# Mutating a nanobody against a SnoaL-like domain-containing protein

The target is a SnoaL-like domain-containing protein from Actinomycetes.

Target sequence: MTTRTPTVLDRYIGLADRAVHEEAALQELLALFAPGATVRIGPEPVRGREAVAAFYRAHFAALADSRHYWNTTVLEDGTLRAEWAAAARTADGGLMTVAGVEHARVDADGLIADLHNTFTRPPG

Starting nanobody, numbered sequentially along the chain: QVQLVETGGGLVQPGGSLRLSCTASGFTFSKYSMNWVRQAPGKGLEWLSLIKGDTSIISYADSVKGRFTISRDNAKNTLYLQMNSLQPDDTAVYFCARITLDISSGYPRPVFHWGQGTQVTVSS

Here is the predicted structure of the unmutated complex.
């Protein structure tokens, strides 16, 4: 079996479940982003190191637990693509499921410069 | 209606201690993770700590780990923050916060509920 080295997008998704519980994992996840990175999860993009950090901090603080499953493809132009699905427990202990496709553009330093998610199954 | 009321702030000398309280109403307190955040003069919000409703998971920002202790009394609908070894850069307004996800628009949006805050001033 041949596997390739995990991409920065694999590292990002792989840290998400730990970031719900561990400050160190959240800091590792944030360190994957370029200083001027743009993150688009909803209709308005989040831009820059401070805003991206605030966004993820609030996102993970609203969750009690999560489990992600994904696979990643490197596109011909170097863009990273992941199809992913997750189950999560919300702050009140309820369950939700969600799925989507993420695209990440990586800069010359190997950091995520642009991250864009499109939901294929909205959270519900 | 969600209401959170922070008390226990005040003026303290460097090295001193304070215990903050937050009384919650308008929701089933024991089901929600609760957070402490602070805002120093002229700065953005800084997340400090989280405790889950069943107290199974507690996390701290590195800036306060080892000095601050979060706890809760679910029978009294009250969240606490014990602050030891206070230093001048701990001067801030402190808020307790409930963070939930609003998914009604087809994407997750964090929603904060917090009170008026309580001022902590560390000064010789």

All structures and binding outcomes here are computed predictions, not measurements.

## 1. Y107L and F112S

Could you say whether Y107L with F112S is a favourable change for binding the target?

Prediction: No, it is highly unfavourable, and the starting design remains the current lead. In the binder's CDR3 loop, Tyr107 rests against target Gly42, Pro43 and Phe119, while binder Phe112 meets target Ala58. The mutant cannot be placed reliably on the target. Losing aromatic surface is a plausible cause, but neither mutation can be blamed alone.

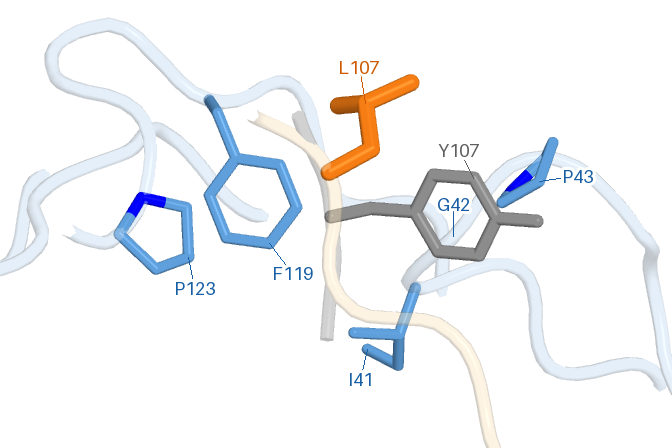
Y107L, with the old side chain in gray, the new one in orange, and target residues including Gly42, Pro43 and Phe119 in blue. Each close-up shows one of several predicted models, with close polar atoms joined by dashes; some don't hold up in repeat predictions, and the text doesn't count them.

## 2. P108L

Does P108L reduce how well the binder holds onto the target?

Prediction: Yes, the modelled hold is reduced, so proline stays. Pro108 in CDR3 lies against target His59, Phe119 and Pro123. Leucine keeps these partners and adds target Met96, while binder Lys31 and Ser33 gain hydrogen bonds to the target's backbone. The added contacts do not explain the decline; perhaps the loop depends on proline's rigid ring.

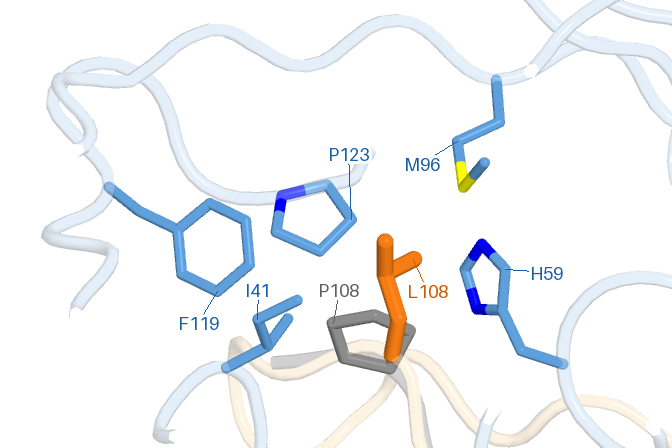
P108L beside target His59, Met96, Phe119 and Pro123.

## 3. P110W

Would ordering P110W give me a better binder than I have now?

Prediction: No, a far worse binder is expected, and the mutation is dropped. Pro110 in CDR3 sits against Ala58 on a target helix. With tryptophan there, no dependable binding arrangement emerges. The large indole may not fit so near the helix, and the loop also loses proline's constraint.

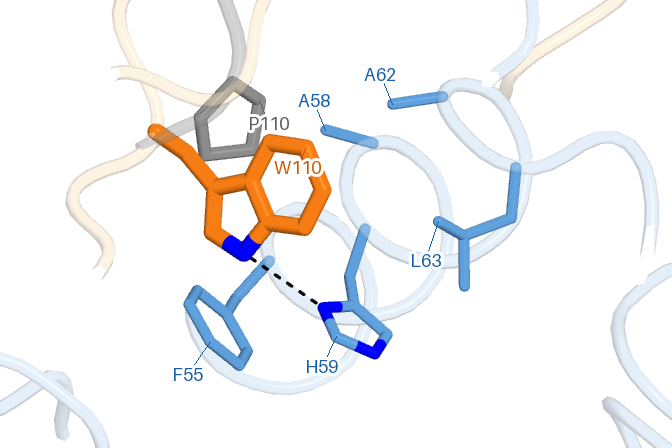
P110W near target Phe55, Ala58 and His59.

## 4. Y32D and I103W

Is binding preserved, improved or reduced following Y32D and I103W?

Prediction: Computed binding is greatly reduced, so neither is kept. Tyr32 in CDR1 touches target Ala91 and Asp92, and Ile103 in CDR3 touches target Pro123. The mutant's position on the target is uncertain. Aspartate could repel target Asp92, or tryptophan could crowd target Pro123, but the effects cannot be separated.

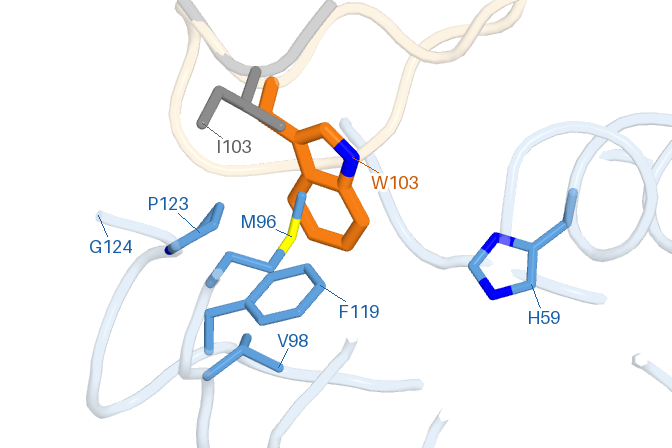
I103W near target Met96, Phe119 and Pro123.

## 5. K31Y and T100S

Were the binder to carry K31Y and T100S, how would it fare against the current lead?

Prediction: Likely better, and this mutant becomes the current lead. In CDR1, Lys31 only grazes target Ala91 and Asp92, whereas Tyr31 settles against Asp92. CDR3 position 100 just brushes target Ala62 as either threonine or serine.

Elsewhere, binder Ser33 gains packing and a backbone hydrogen bond at target Ala61, and binder Lys52 bonds to the backbone of target Phe60. Binder Tyr32 loses target Asp92, and binder Leu101 loses target Leu63. The tyrosine's broad ring and the new bonds may outweigh these losses, though neither mutation is tested alone.

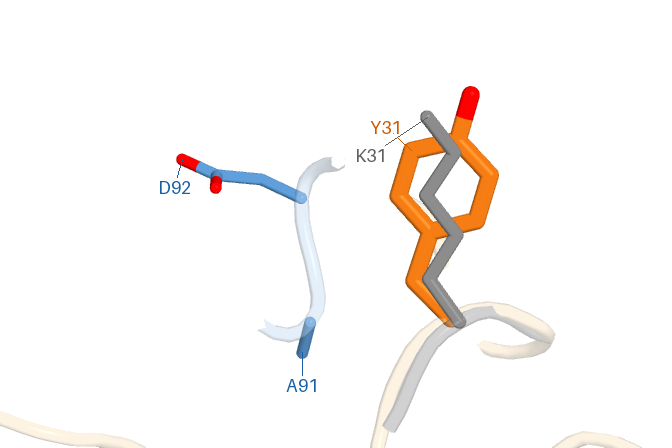
K31Y beside target Ala91 and Asp92, with the old binder laid onto the new pose.

## 6. I57V

Is I57V a favourable change for binding the target?

Prediction: It is roughly neutral, and the current lead keeps isoleucine. Ile57 in CDR2 touches target His21 and Glu22, while the shorter valine reaches only His21. The contact with target Glu22 therefore seems to contribute little.

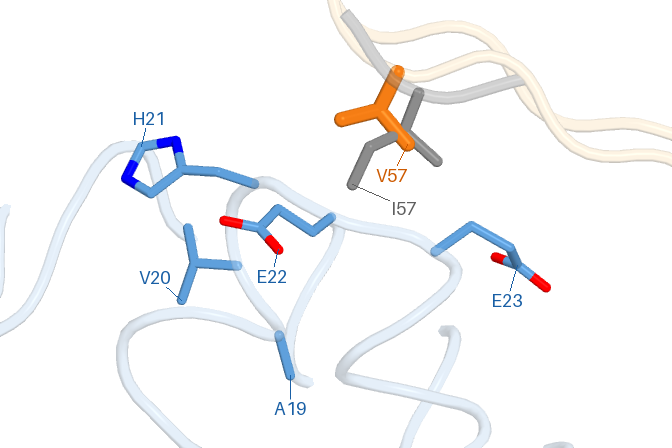
I57V beside target His21 and Glu22.

## 7. Y32D and K52L

Do Y32D and K52L loosen the binder's hold on the target?

Prediction: Yes, the expected hold is much weaker, and both are discarded. Binder Tyr32 leans on target Ala91, and Lys52 in CDR2 donates hydrogen bonds to the backbone of target Val20, Phe60 and Leu63. The mutant yields no trustworthy complex. Leucine's side chain cannot make those bonds, and aspartate again brings negative charge near target Asp92; either could be responsible.

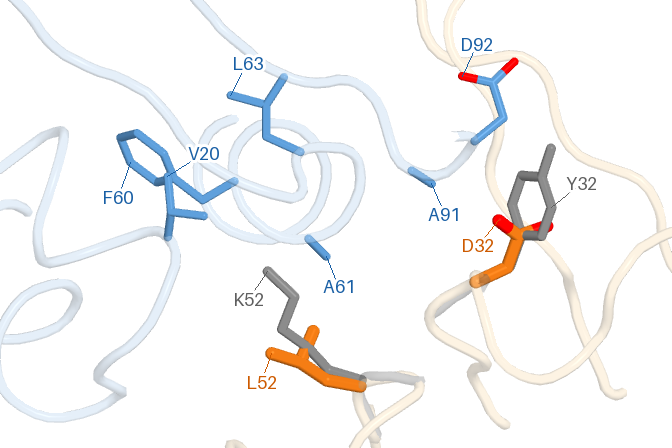
K52L and Y32D laid onto the earlier design's pose, with target Val20, Phe60, Leu63, Ala91 and Asp92.

## 8. I99L

Would ordering I99L give me a better binder than the current lead?

Prediction: Yes, a better binder is expected, and I99L is carried forward. Ile99 in CDR3 contacts target Ala58 and Ala62, and leucine adds Ala61 on the same helix. Binder Leu101 regains target Leu63, although binder Lys52 loses its bond to target Phe60. Leucine branches farther from the backbone than isoleucine, which may help it cover this patch of small, nonpolar side chains.

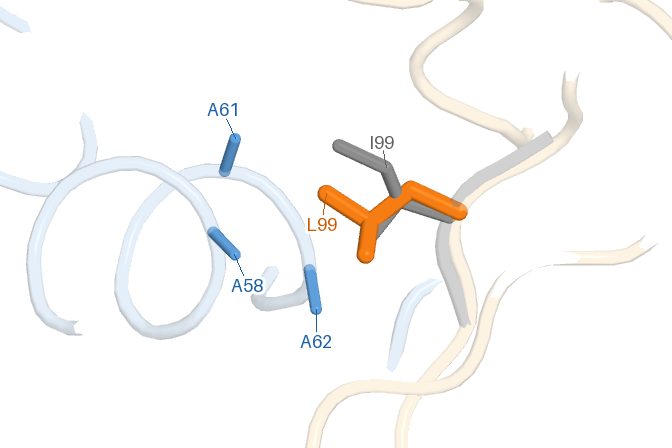
I99L beside target Ala58, Ala61 and Ala62.

## 9. L101F

Is binding preserved, improved or reduced following L101F?

Prediction: Modelled binding is sharply reduced, so leucine stays. Leu101 in CDR3 nestles among target Ala62, Leu63 and Met96. Phenylalanine keeps the first two but trades target Met96 for His59. Both side chains are hydrophobic, which suggests that shape matters here and a rigid, flat ring fits poorly.

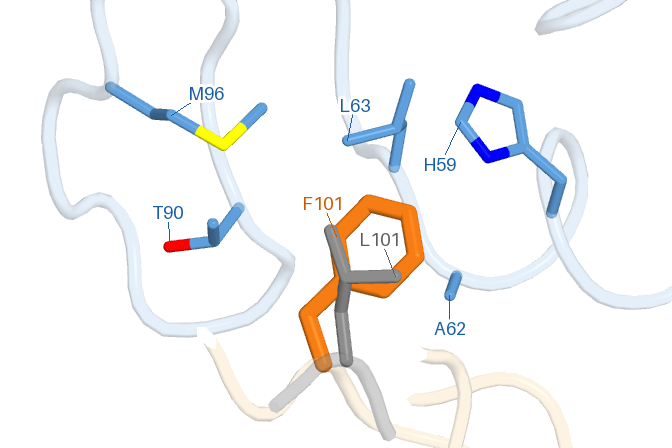
L101F among target His59, Ala62, Leu63 and Met96.

## 10. G106L

Were the binder to carry G106L, how would it compare with the current lead?

Prediction: Likely worse, so glycine is retained. As either residue, this CDR3 position only skims target Phe119, Pro122 and Pro123, and in the mutant binder Pro108 loses contact with target His59. Glycine may allow a backbone turn that seats its neighbours, while leucine adds bulk without useful packing.

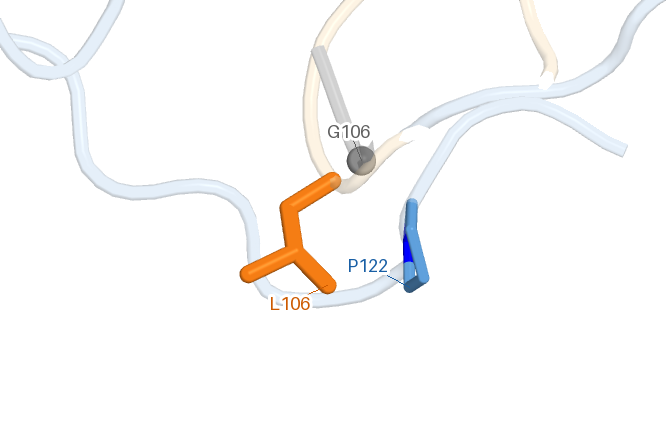
G106L near target Pro122.

## 11. Y107W

Could you say whether Y107W is favourable for binding?

Prediction: Yes, it is favourable, and Y107W joins the current lead. Tryptophan keeps the tyrosine's contacts with target Gly42, Pro43 and Phe119 and extends to target Ile41 and Phe55. Binder Pro110 loses a contact with target His59. The larger ring system probably fills this mostly nonpolar site more completely.

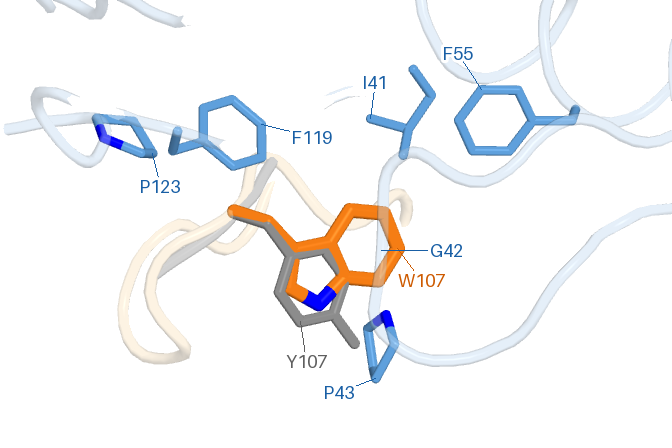
Y107W among target Ile41, Gly42, Pro43, Phe55 and Phe119.

## 12. Y31F and Y32L

Do Y31F and Y32L reduce how well the binder holds on?

Prediction: Yes, the computed hold falls steeply, and both tyrosines stay. In the current lead, binder Tyr31 contacts target Ala91 and Asp92, and binder Tyr32 contacts Ala91. In the mutant, Phe31 meets only target Asp92, Leu32 meets both target residues, and binder Leu101 gains target Thr90. This reshuffling does not explain so large a drop, though a lost hydroxyl or ring may matter.

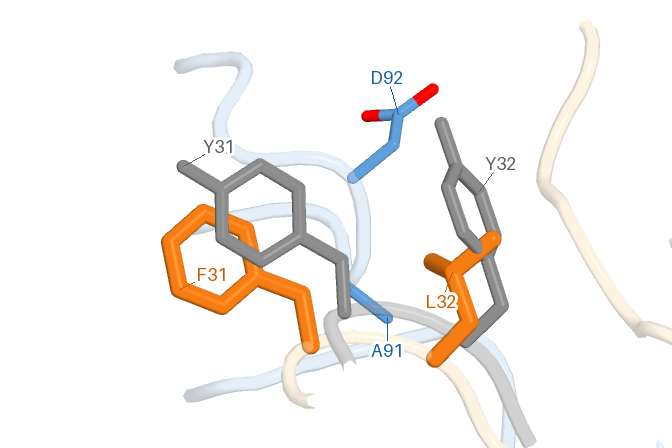
Y31F and Y32L beside target Ala91 and Asp92.

## 13. L50F

Would I get a better binder by ordering L50F?

Prediction: No, a much worse binder is expected, and the current lead stands. Leu50 in CDR2 rests on target Ala61, as does phenylalanine, but the mutant loses the hydrogen bond from binder Ser59 to target Glu23. The bulkier ring may nudge this part of the interface apart.

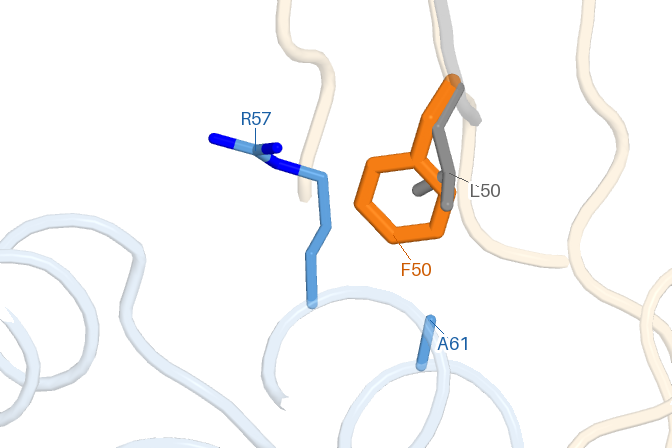
L50F beside target Arg57 and Ala61.

## 14. P108L

Is binding preserved, improved or reduced when P108L is made in the current lead?

Prediction: Modelled binding is reduced, as in the starting design, so proline remains. Leucine again keeps target His59, Phe119 and Pro123 and adds Met96, which binder Ile103 now also touches. A repeated decline despite added contacts supports the idea that proline helps shape CDR3.

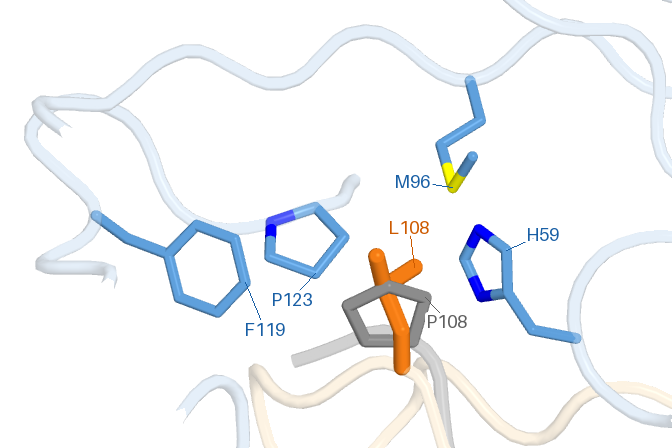
P108L with target His59, Met96, Phe119 and Pro123.

## 15. I103P and P110S

How would a binder carrying I103P and P110S fare against the current lead?

Prediction: Likely far worse, and neither mutation is adopted. Binder Ile103 and Pro110 lie against target Pro123 and Ala58 respectively, but the mutant has no reliably modelled placement. Adding a proline at one point and removing one at another could reshape CDR3, although each mutation's share is unknown.

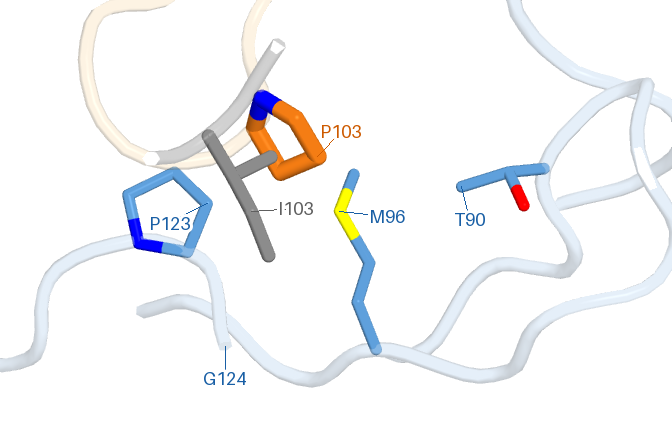
I103P near target Met96, Pro123 and Gly124.

## 16. P110V

Is P110V a favourable change for binding?

Prediction: No, it is unfavourable, so proline is kept. Valine preserves proline's contact with target Ala58, but binder Trp107 loses target Ile41. Since both valine and tryptophan fare worse at position 110, proline may supply a backbone geometry that positions the loop, as well as a compact shape.

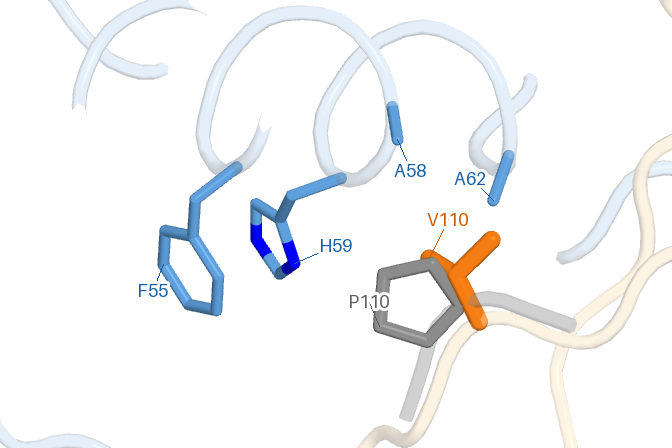
P110V beside target Phe55, Ala58 and His59.

## 17. W107N

Does W107N weaken the binder's hold on the target?

Prediction: Yes, the expected hold is drastically reduced, and tryptophan stays. Binder Trp107 spans target Ile41, Gly42, Pro43, Phe55 and Phe119, whereas the asparagine mutant finds no convincing fit. A small polar amide presumably cannot replace that broad hydrophobic surface.

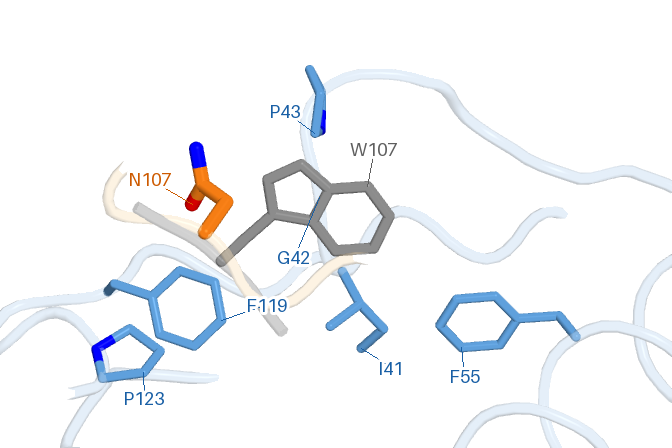
W107N among target Ile41, Gly42, Pro43, Phe55 and Phe119.

## Which design comes out best?

The best design carries K31Y, I99L, T100S and Y107W. It is predicted to bind far better than the starting nanobody, and its interface is modelled with confidence.

Final sequence: QVQLVETGGGLVQPGGSLRLSCTASGFTFSYYSMNWVRQAPGKGLEWLSLIKGDTSIISYADSVKGRFTISRDNAKNTLYLQMNSLQPDDTAVYFCARLSLDISSGWPRPVFHWGQGTQVTVSS

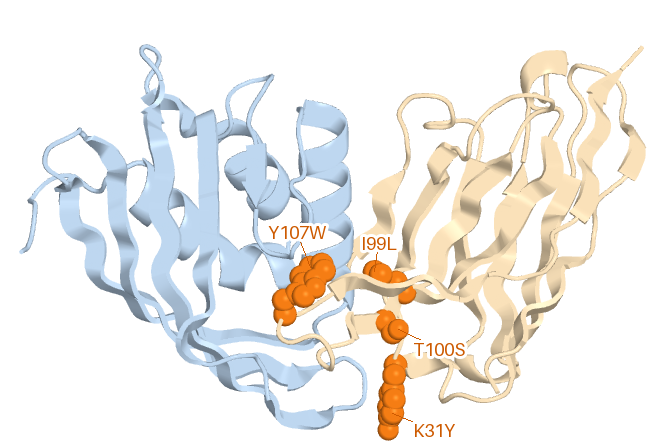
The whole final complex, with the target in pale blue, the binder in pale orange and the side chains that differ from the start as orange spheres.

## What does this target want from a binder?

The predictions favour a large aromatic at binder position 107, where tryptophan covers the target's Ile41 to Pro43 loop, Phe55 and Phe119. Along the target's Ala58 to Leu63 stretch, they favour leucines at binder positions 50, 99 and 101. Binder Gly106, Pro108 and Pro110 outperform every replacement tried, probably by shaping CDR3.

Around this core, the best design sets Tyr31 and Tyr32 against the target's Ala91 and Asp92 loop. Binder Ser33 and Lys52 form hydrogen bonds to the target's backbone, and binder Ser59 bonds to target Glu23. Binder Trp47 and Ile103 pack against target Arg57 and Pro123 respectively, though neither is tested alone, and binder position 57 accepts isoleucine or valine.

The predictions argue against phenylalanine at binder position 50 or 101, a small polar residue at 107, and replacing the CDR3 glycine or prolines. Aspartate at 32 is suspect, but appears only alongside other mutations. Extra bulk seems to pay where the target has room for it, and added contacts alone do not ensure better predicted binding.